The target is apolipoprotein M from Cypriniformes.

Target sequence: MLMNTLWGVVGSVMGLLYTGIQVMVPCLPPAPLSNDVISTDVYMGTWHFVAAAAWDEDDLKSFKTTDSSVLHIQKGTNGTLTATEGYRVGDKCQKNTWSYYISSVTEPFLFRTDFDAFVLIWDGKFVNCPSCIIIFLVDENEEASALLFARNEVTPDEVIQEFESKMECVLMDDVIKAPLKKGYCKLDEAA

Starting minibinder: MMSPEDAFLAEKLARLIRKFEDRRRRKKRRRGDDDDDDDEDEAFRAFMDFLRRLLQRILQKAAR

The two are predicted to dock like this:
């Protein structure tokens, strides 16, 4: 009864305080997108991998050897999102499909269905790219990565530079850009 | 009481917060003694406080 009302008020005050701090500390990331926002059609469809920041050296090596990656997000069944990735290593495109469980409508977290990793999603305005998103991933070893994705196949260097600058503020100094020597895979062509 | 999802998230957030704090300490050691980084300290504290508030919200939800 009154507890739900009080918790709603506390949530609103915390959101306003965080927003005020962002104005004073501009490199601070925004609050992650809530699950009800991520579930709208605005975020469904195709996203092109642009750059990544990662703590893990093996992940950085993997990003360097992957020429391109394209991600297609769509609604699944019963509170899931399905992400189909098409990525190029050498000349060959390969395909993976991932499912993410939406834990709560108001919580910002997406979980892989085997509960070994989770993600948050930041609005691309954080890097002056409204047509971008940033997927902040925490893997099974608690290693953090931030993955910049864009709607467009070409992303201005200024956006990538802003991503690098902002990632430094969250202690993610090592950034790898997609090489893009051969272009993005077509998801209907990948095996 | 606490769902498997909330328990997983609470544990992961707590470990993530510790890893961020450890990396900040390592970064400060590499740069040397850096007492004049109050703006960087404020940004890091604000980000850590944000993560801690998310963790607290999960724990409060579980207490319902």
């Amino acid at each position: 009864m009154l507890m739900n009302t009080l918790w709603g008020v506390v949530g609103s005050v915390m959101g306003l305080l965080y927003t005020g701090i962002q104005v004073m500390v501009p490199c601070l990331p925004p609050a992650p997108l809530s699950n009800d926002v991520i579930s709208t059609d605005v975020y469904m469809g195709t996203w092109h991998f642009v750059a990544a920041a990662a703590w893990d050296e093996d992940d950085l090596k993997s990003f360097k050897t992957t020429d391109s990656s394209v991600l297609h997000i769509q609604k699944g069944t019963n509170g899931t999102l399905t992400a189909t990735e098409g990525y190029r290593v050498g000349d060959k495109c390969q395909k993976n499909t991932w499912s993410y469980y939406i834990s709560s409508v108001t919580e910002p977290f997406l979980f892989r269905t085997d509960f070994d990793a989770f993600v948050l999603i930041w609005d691309g305005k954080f890097v002056n790219c409204p047509s971008c998103i940033i997927i902040f991933l925490v893997d099974e070893n608690e290693e953090a990565s931030a993955l910049l994705f864009a709607r467009n196949e070409v992303t201005p260097d200024e956006v990538i530079q802003e991503f690098e600058s902002k990632m430094e503020c969250v202690l993610m100094d090592d950034v790898i850009k997609a090489p893009l020597k051969k272009g993005y895979c077509k998801l209907d062509e990948a095996a | 009481m606490m769902s498997p999802e909330d328990a997983f998230l609470a544990e992961k957030l707590a470990r993530l917060i510790r890893k961020f704090e450890d990396r900040r300490r390592r970064k400060k050691r590499r740069r040397g003694d850096d007492d004049d980084d109050d703006d960087e300290d404020e940004a890091f504290r604000a980000f850590m406080d944000f993560l801690r508030r998310l963790l607290q919200r999960i724990l409060q939800k579980a207490a319902r």

All structures and binding outcomes here are computed, not measured.

How does E5F/L9N/A43M/R53M alter recognition of the target? The binder's Glu5 hydrogen-bonds to target Tyr101, Leu9 rests on target Phe109, Phe111 and Phe118, Ala43 grazes target Cys27, and Arg53 meets target Met14. Predicted recognition worsens sharply, with no reliable binding position. Polar asparagine may suit the aromatic patch poorly, though any of the four could be responsible. The starting design remains the parent sequence, which changes only when a round improves on it.

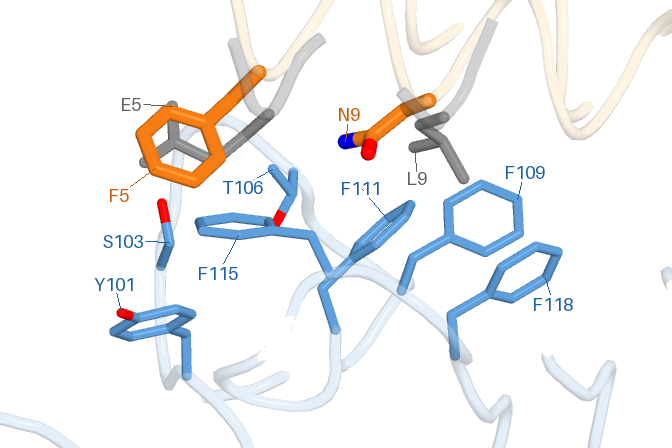
L9N and E5F near target Tyr101, Phe109 and Phe111, with old side chains gray, new ones orange and target residues blue. Only one of the repeated predictions is pictured each time, with dashes for its possible hydrogen bonds; the text counts only contacts that most of the models share.

How would you rate L9Y, which replaces only that leucine among the target's phenylalanines? Harmful, the prediction says. Tyrosine keeps target Phe111 and Phe118 but trades Phe109 for Phe115, so a compact, nonpolar side chain probably fits better.

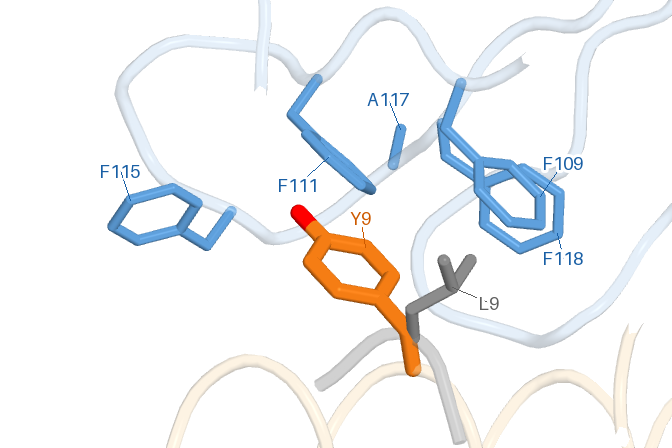
L9Y beside target Phe109, Phe111 and Phe118.

True or false: with F8Y/R24Q/E42L/F50S, the binder is predicted to bind less well than the parent sequence? Its Phe8 lies on target Phe111 and Phe115 through Phe118, Arg24 brushes target Leu171, Glu42 meets target Val25, and Phe50 covers target Tyr18, Ala31 and Pro32. False; predicted binding is about equal. Tyr8 hydrogen-bonds to the target backbone at Asp116 and Ala117, while Ser50 makes no lasting contact. Gains and losses may cancel.

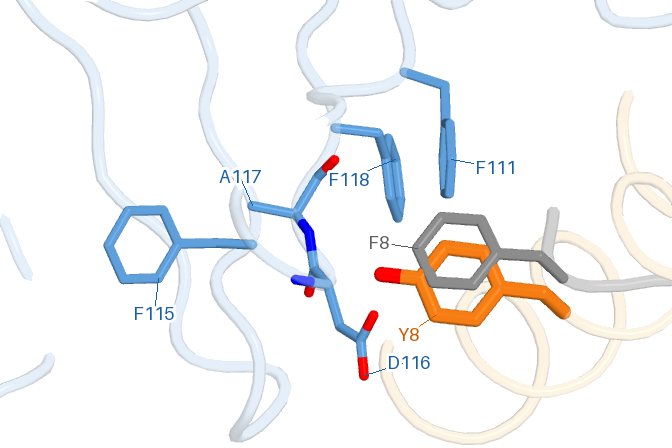
F8Y beside target Phe111, Asp116 and Ala117.

Can E40L be regarded as beneficial? The binder's Glu40, on its second helix, has no stable partner on the target. No, it is predicted to be inconsequential. Leucine reaches target Cys169, apparently too small a gain to matter.

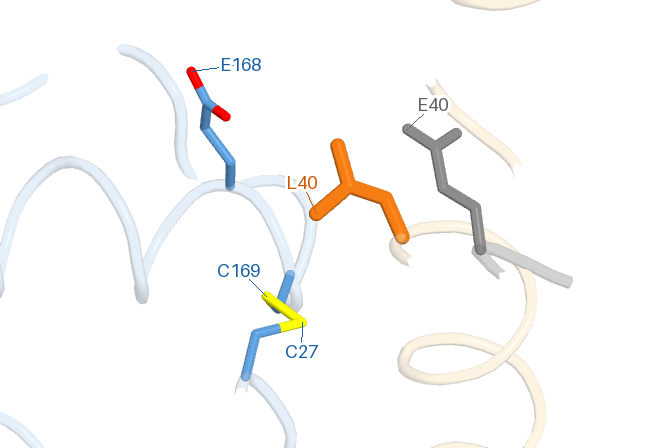
E40L near target Glu168 and Cys169.

Does L16D/R23S leave the modelled affinity intact? On the binder's first helix, Leu16 sits against target Trp55, Phe136 and Val138, and Arg23 also leans on Trp55. No, predicted affinity drops steeply, and no dependable complex emerges. Burying aspartate's charge is probably costly, although losing the arginine may contribute too.

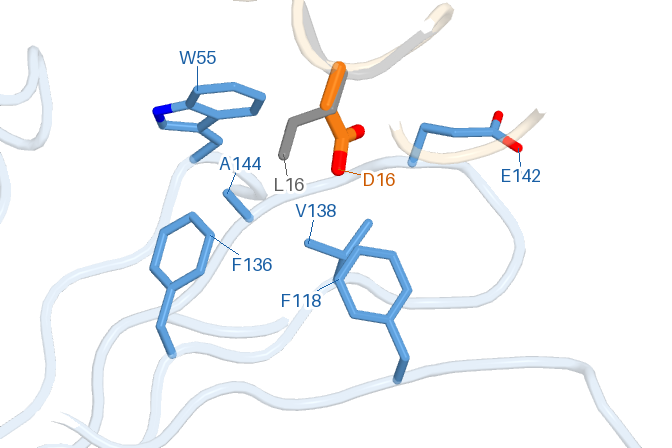
L16D, overlaid on the earlier design's pose, near target Trp55, Phe136 and Val138.

How does F8A alter recognition, given the binder ring's spread across target Phe111 and Phe115 through Phe118? Predicted recognition is essentially unchanged. Alanine holds no steady contact, so the phenylalanine may contribute little, or new contacts elsewhere, such as binder Phe47 with target Trp122, may compensate.

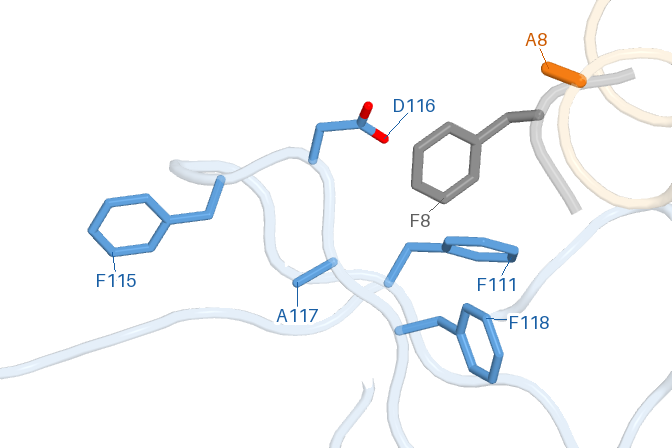
F8A beside target Phe111, Phe115 and Phe118.

How would you rate F50Q, which replaces the binder ring lying on target Tyr18, Ala31 and Pro32? Beneficial, by the prediction, and it enters the parent sequence. Glutamine hydrogen-bonds to the backbone of target Pro29. Proline-rich loops often leave carbonyls exposed, and glutamine plausibly has the reach that the earlier serine lacked.

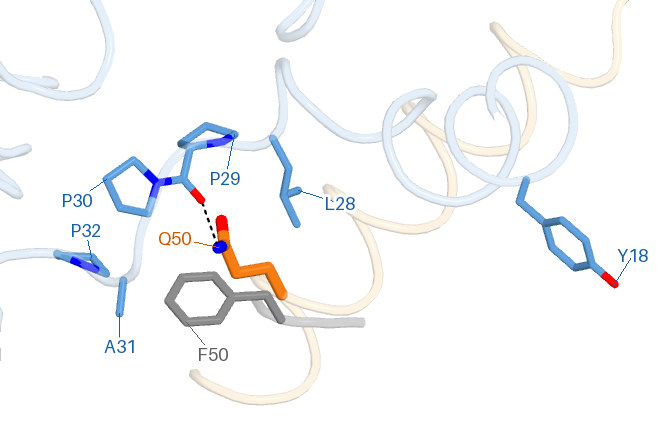
F50Q beside target Tyr18, Pro29 and Pro32.

True or false: with F8W/F44N, the binder is expected to bind less well than the parent sequence? Its Phe8 now touches target Phe111 and Phe115, and Phe44 rests on target Leu171. False; it is predicted to bind far better, and both mutations are kept. Trp8 spans target Phe111, Asp116, Ala117 and Phe118. Asn44 retains Leu171 and hydrogen-bonds to the backbone of target Glu168 and Cys169. Broader packing, the new hydrogen bonds or both could explain the gain.

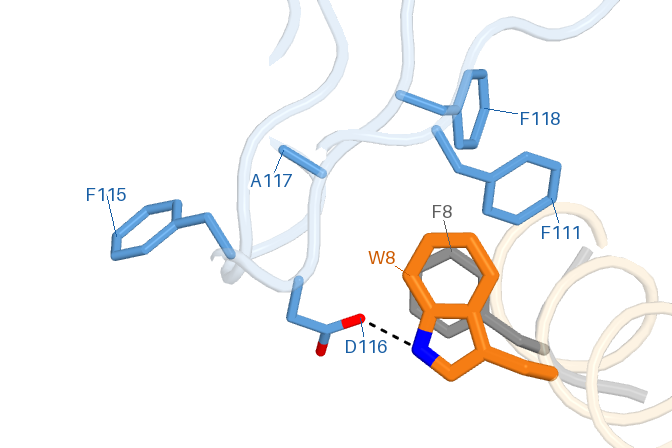
F8W beside target Phe111, Asp116, Ala117 and Phe118.

Can D6E be regarded as beneficial, when the binder's Asp6 only skims target Val105 and Thr106? No, its predicted effect is negligible. The longer glutamate settles against Val105 with the same charge, probably changing little at this edge of the interface.

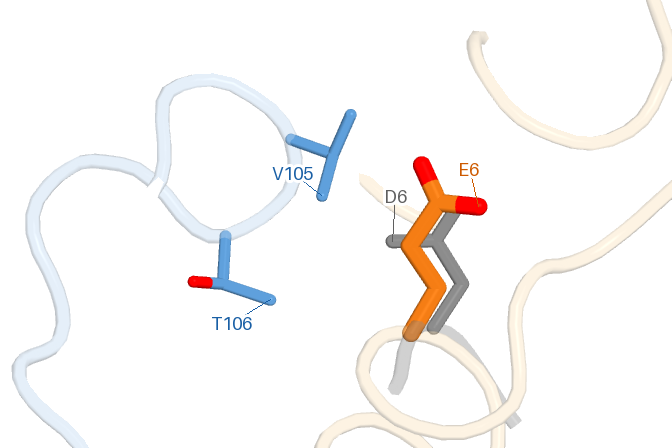
D6E near target Val105 and Thr106.

Does L16F, replacing the binder leucine against target Trp55 and Val138, leave the computed affinity intact? Yes, predicted affinity is about the same. The ring additionally reaches target Phe118, Phe136, Glu142 and Ala144, while binder Arg23 exchanges its salt bridge with target Glu143 for a hydrogen bond to the Trp55 backbone. There seems to be room for a ring, without a net gain.

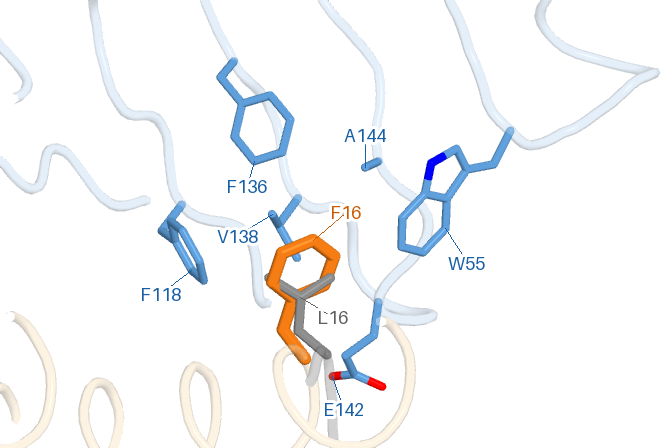
L16F among target Trp55, Phe136 and Val138.

How does K12W/R24F/K27N/A43V alter recognition? The binder's Lys12 forms a salt bridge with target Glu142 and hydrogen-bonds to the Asp139 backbone, while Lys27 pairs with target Asp173. Binder Arg24 and Ala43 touch the target only lightly. Predicted recognition worsens greatly, leaving no trustworthy pose. Removing three positive charges near an acidic surface is a plausible cause, though added bulk may also matter.

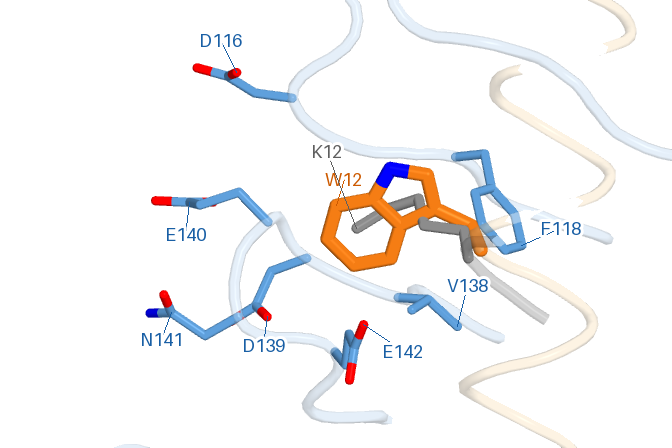
K12W near target Asp116, Asp139 and Glu142.

How would you rate R23V, where the binder's arginine lies on target Trp55 and pairs with Glu143? Very harmful, according to the prediction. Valine touches target Trp55 and Leu171 but cannot form the salt bridge. Because L16F lost that bridge harmlessly while arginine gained a backbone hydrogen bond, the need is probably for a long side chain capable of either polar interaction.

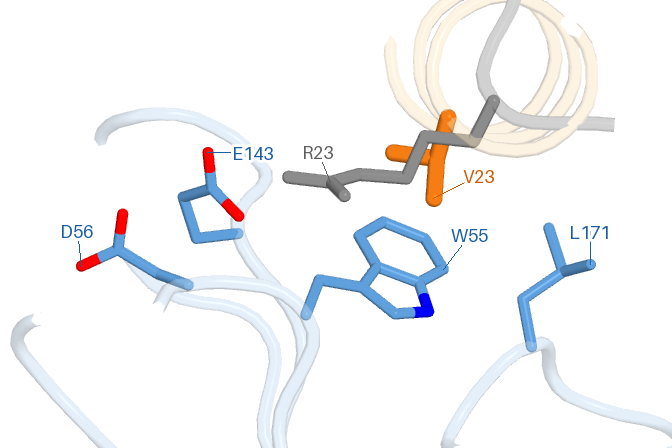
R23V near target Trp55, Glu143 and Leu171.

True or false: with L16Y/F20W/R24M/K61W, the binder is predicted to bind less well than the parent sequence? Its Leu16 touches target Trp55 and Val138, Phe20 sits among target Trp55, Val170 and Leu171, Arg24 grazes Leu171, and Lys61 hydrogen-bonds to the backbone of target Val105. True, predicted binding is far weaker, with no credible docking arrangement. Enlarging neighbouring positions 16 and 20 may crowd the interface, but neither mutation is isolated here.

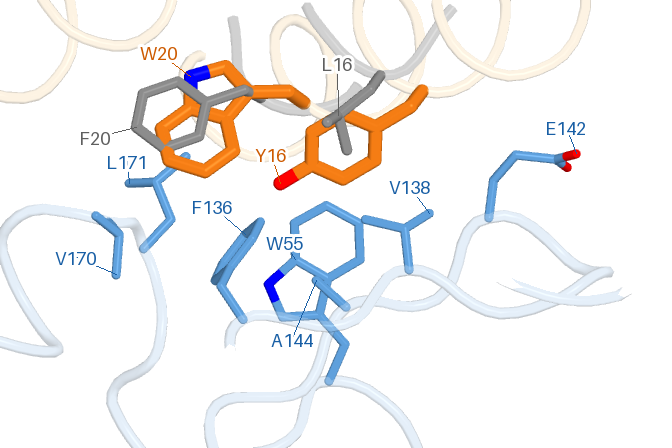
L16Y and F20W near target Trp55, Phe136 and Val170.

Can L16V/F20H be regarded as beneficial? The binder's Leu16 and Phe20, one helical turn apart, share target Trp55. No, the pair is predicted to be highly detrimental, and the model cannot place the binder with confidence. Valine is shorter and histidine more polar, so together they probably cover this hydrophobic patch poorly.

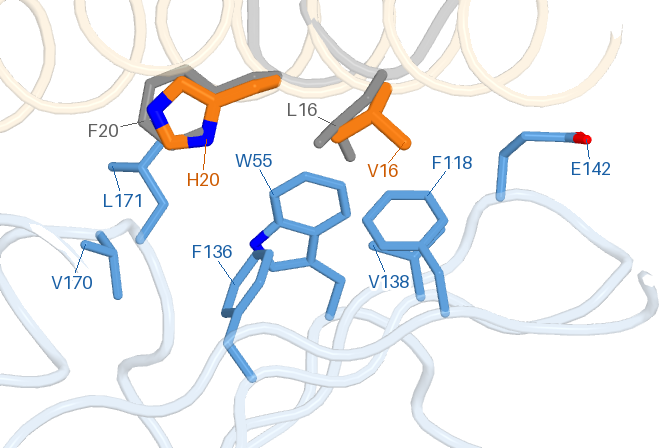
L16V and F20H near target Trp55, Val138 and Leu171.

Does K19V/A46Y leave the modelled affinity intact? The binder's Lys19 hydrogen-bonds to the backbone of target Asn141 and pairs with Glu143, while Ala46 touches target Val25. No, predicted affinity falls a long way. Val19 contacts only target Trp55, and Tyr46 lies on target Leu28 and Pro29, as binder Gln50 loses Leu28. Either the missing lysine or the intruding ring could be the cause.

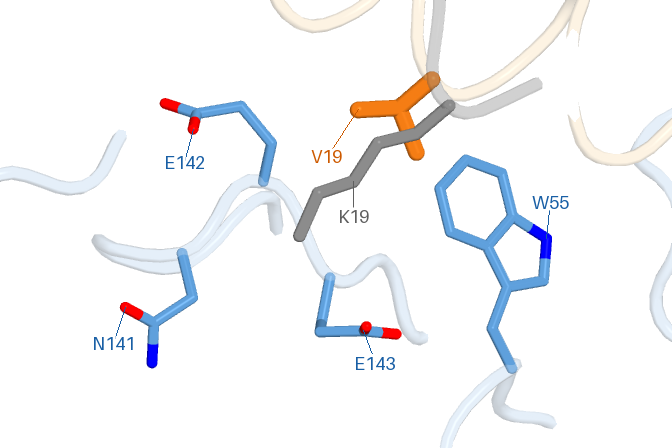
K19V near target Trp55, Asn141 and Glu143.

How does F20W/E40V alter recognition? The binder's Phe20 contacts target Trp55, Val170 and Leu171, and Glu40 sits near the like charges of target Glu168 and Asp173. Predicted recognition worsens markedly. Trp20 keeps those partners and adds target Cys169, while Val40 hardly reaches Glu168. The contacts do not explain the drop, though tryptophan may be too bulky and valine is a weak helix former.

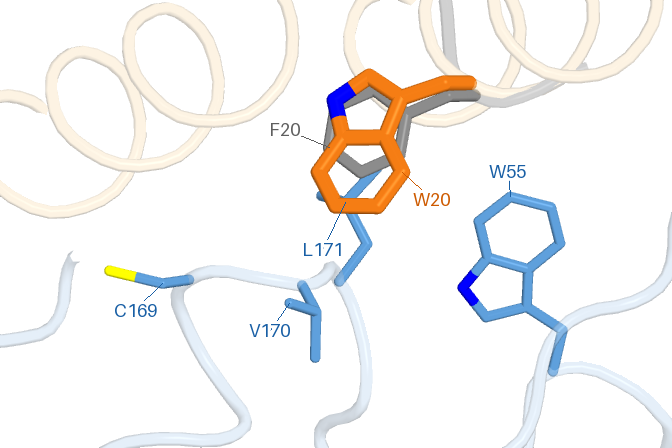
F20W among target Trp55, Cys169, Val170 and Leu171.

How would you rate L16F/D22E/D39A/E40L? The binder's Leu16 meets target Trp55 and Val138, Asp22 and Asp39 have no regular partners, and Glu40 lies against target Glu168. Beneficial, the model predicts, and all four are kept. Phe16 adds target Phe136, Glu142 and Ala144, Glu22 stays free, Ala39 skims target Val23 and Met24, and Leu40 rests on Glu168. Fuller packing and less charge repulsion may combine. L16F alone was neutral, as was E40L in an earlier parent sequence, so no single mutation earns the credit.

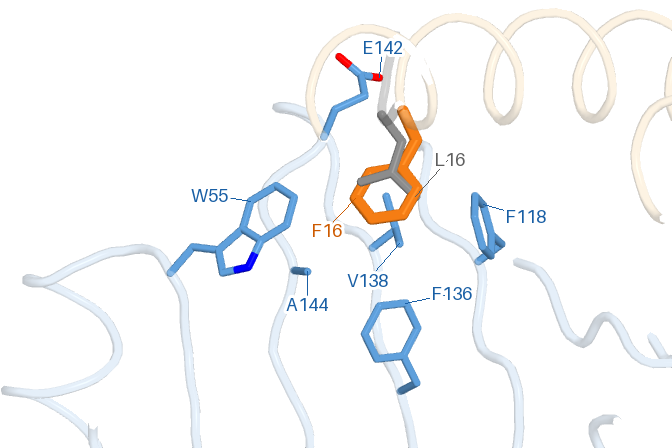
L16F against target Trp55, Phe136, Val138 and Ala144.

The best design overall carries F8W/L16F/D22E/D39A/E40L/F44N/F50Q. It is predicted to bind far better than the start, through a confidently modelled interface.

Final sequence: MMSPEDAWLAEKLARFIRKFEERRRRKKRRRGDDDDDDALDEANRAFMDQLRRLLQRILQKAAR

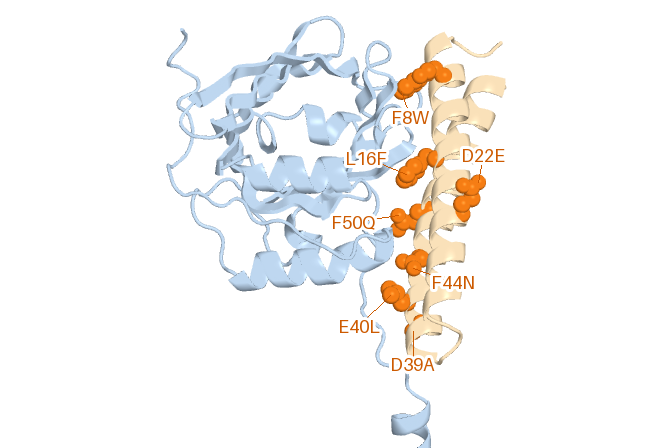
The final complex, with the target pale blue, the binder pale orange and side chains that differ from the start as orange spheres.

For this target, the predictions favor a hydrophobic face on the binder's first helix. That means leucine at 9 by target Phe109 and Phe118, leucine or phenylalanine at 16, and phenylalanine at 20, the last two against target Trp55. Position 8 tolerates several residues, with tryptophan part of the largest gain. Alongside, the predictions favor keeping binder Lys12, Arg15, Lys19 and Lys27 opposite target Asp116, Glu142, Glu143 and Asp173, and especially Arg23 over target Trp55.

On the binder's second helix, they favor amides that reach the target backbone: glutamine at 50 and, on evidence shared with Trp8, asparagine at 44. Binder Phe47 and Leu54 supply packing but were never varied. The clearest things to avoid are tyrosine at 9 and valine at 23. Combined mutations also warn, less directly, against polar residues at 9 or 16, replacing Phe20, and removing the lysines that face the target's acidic residues.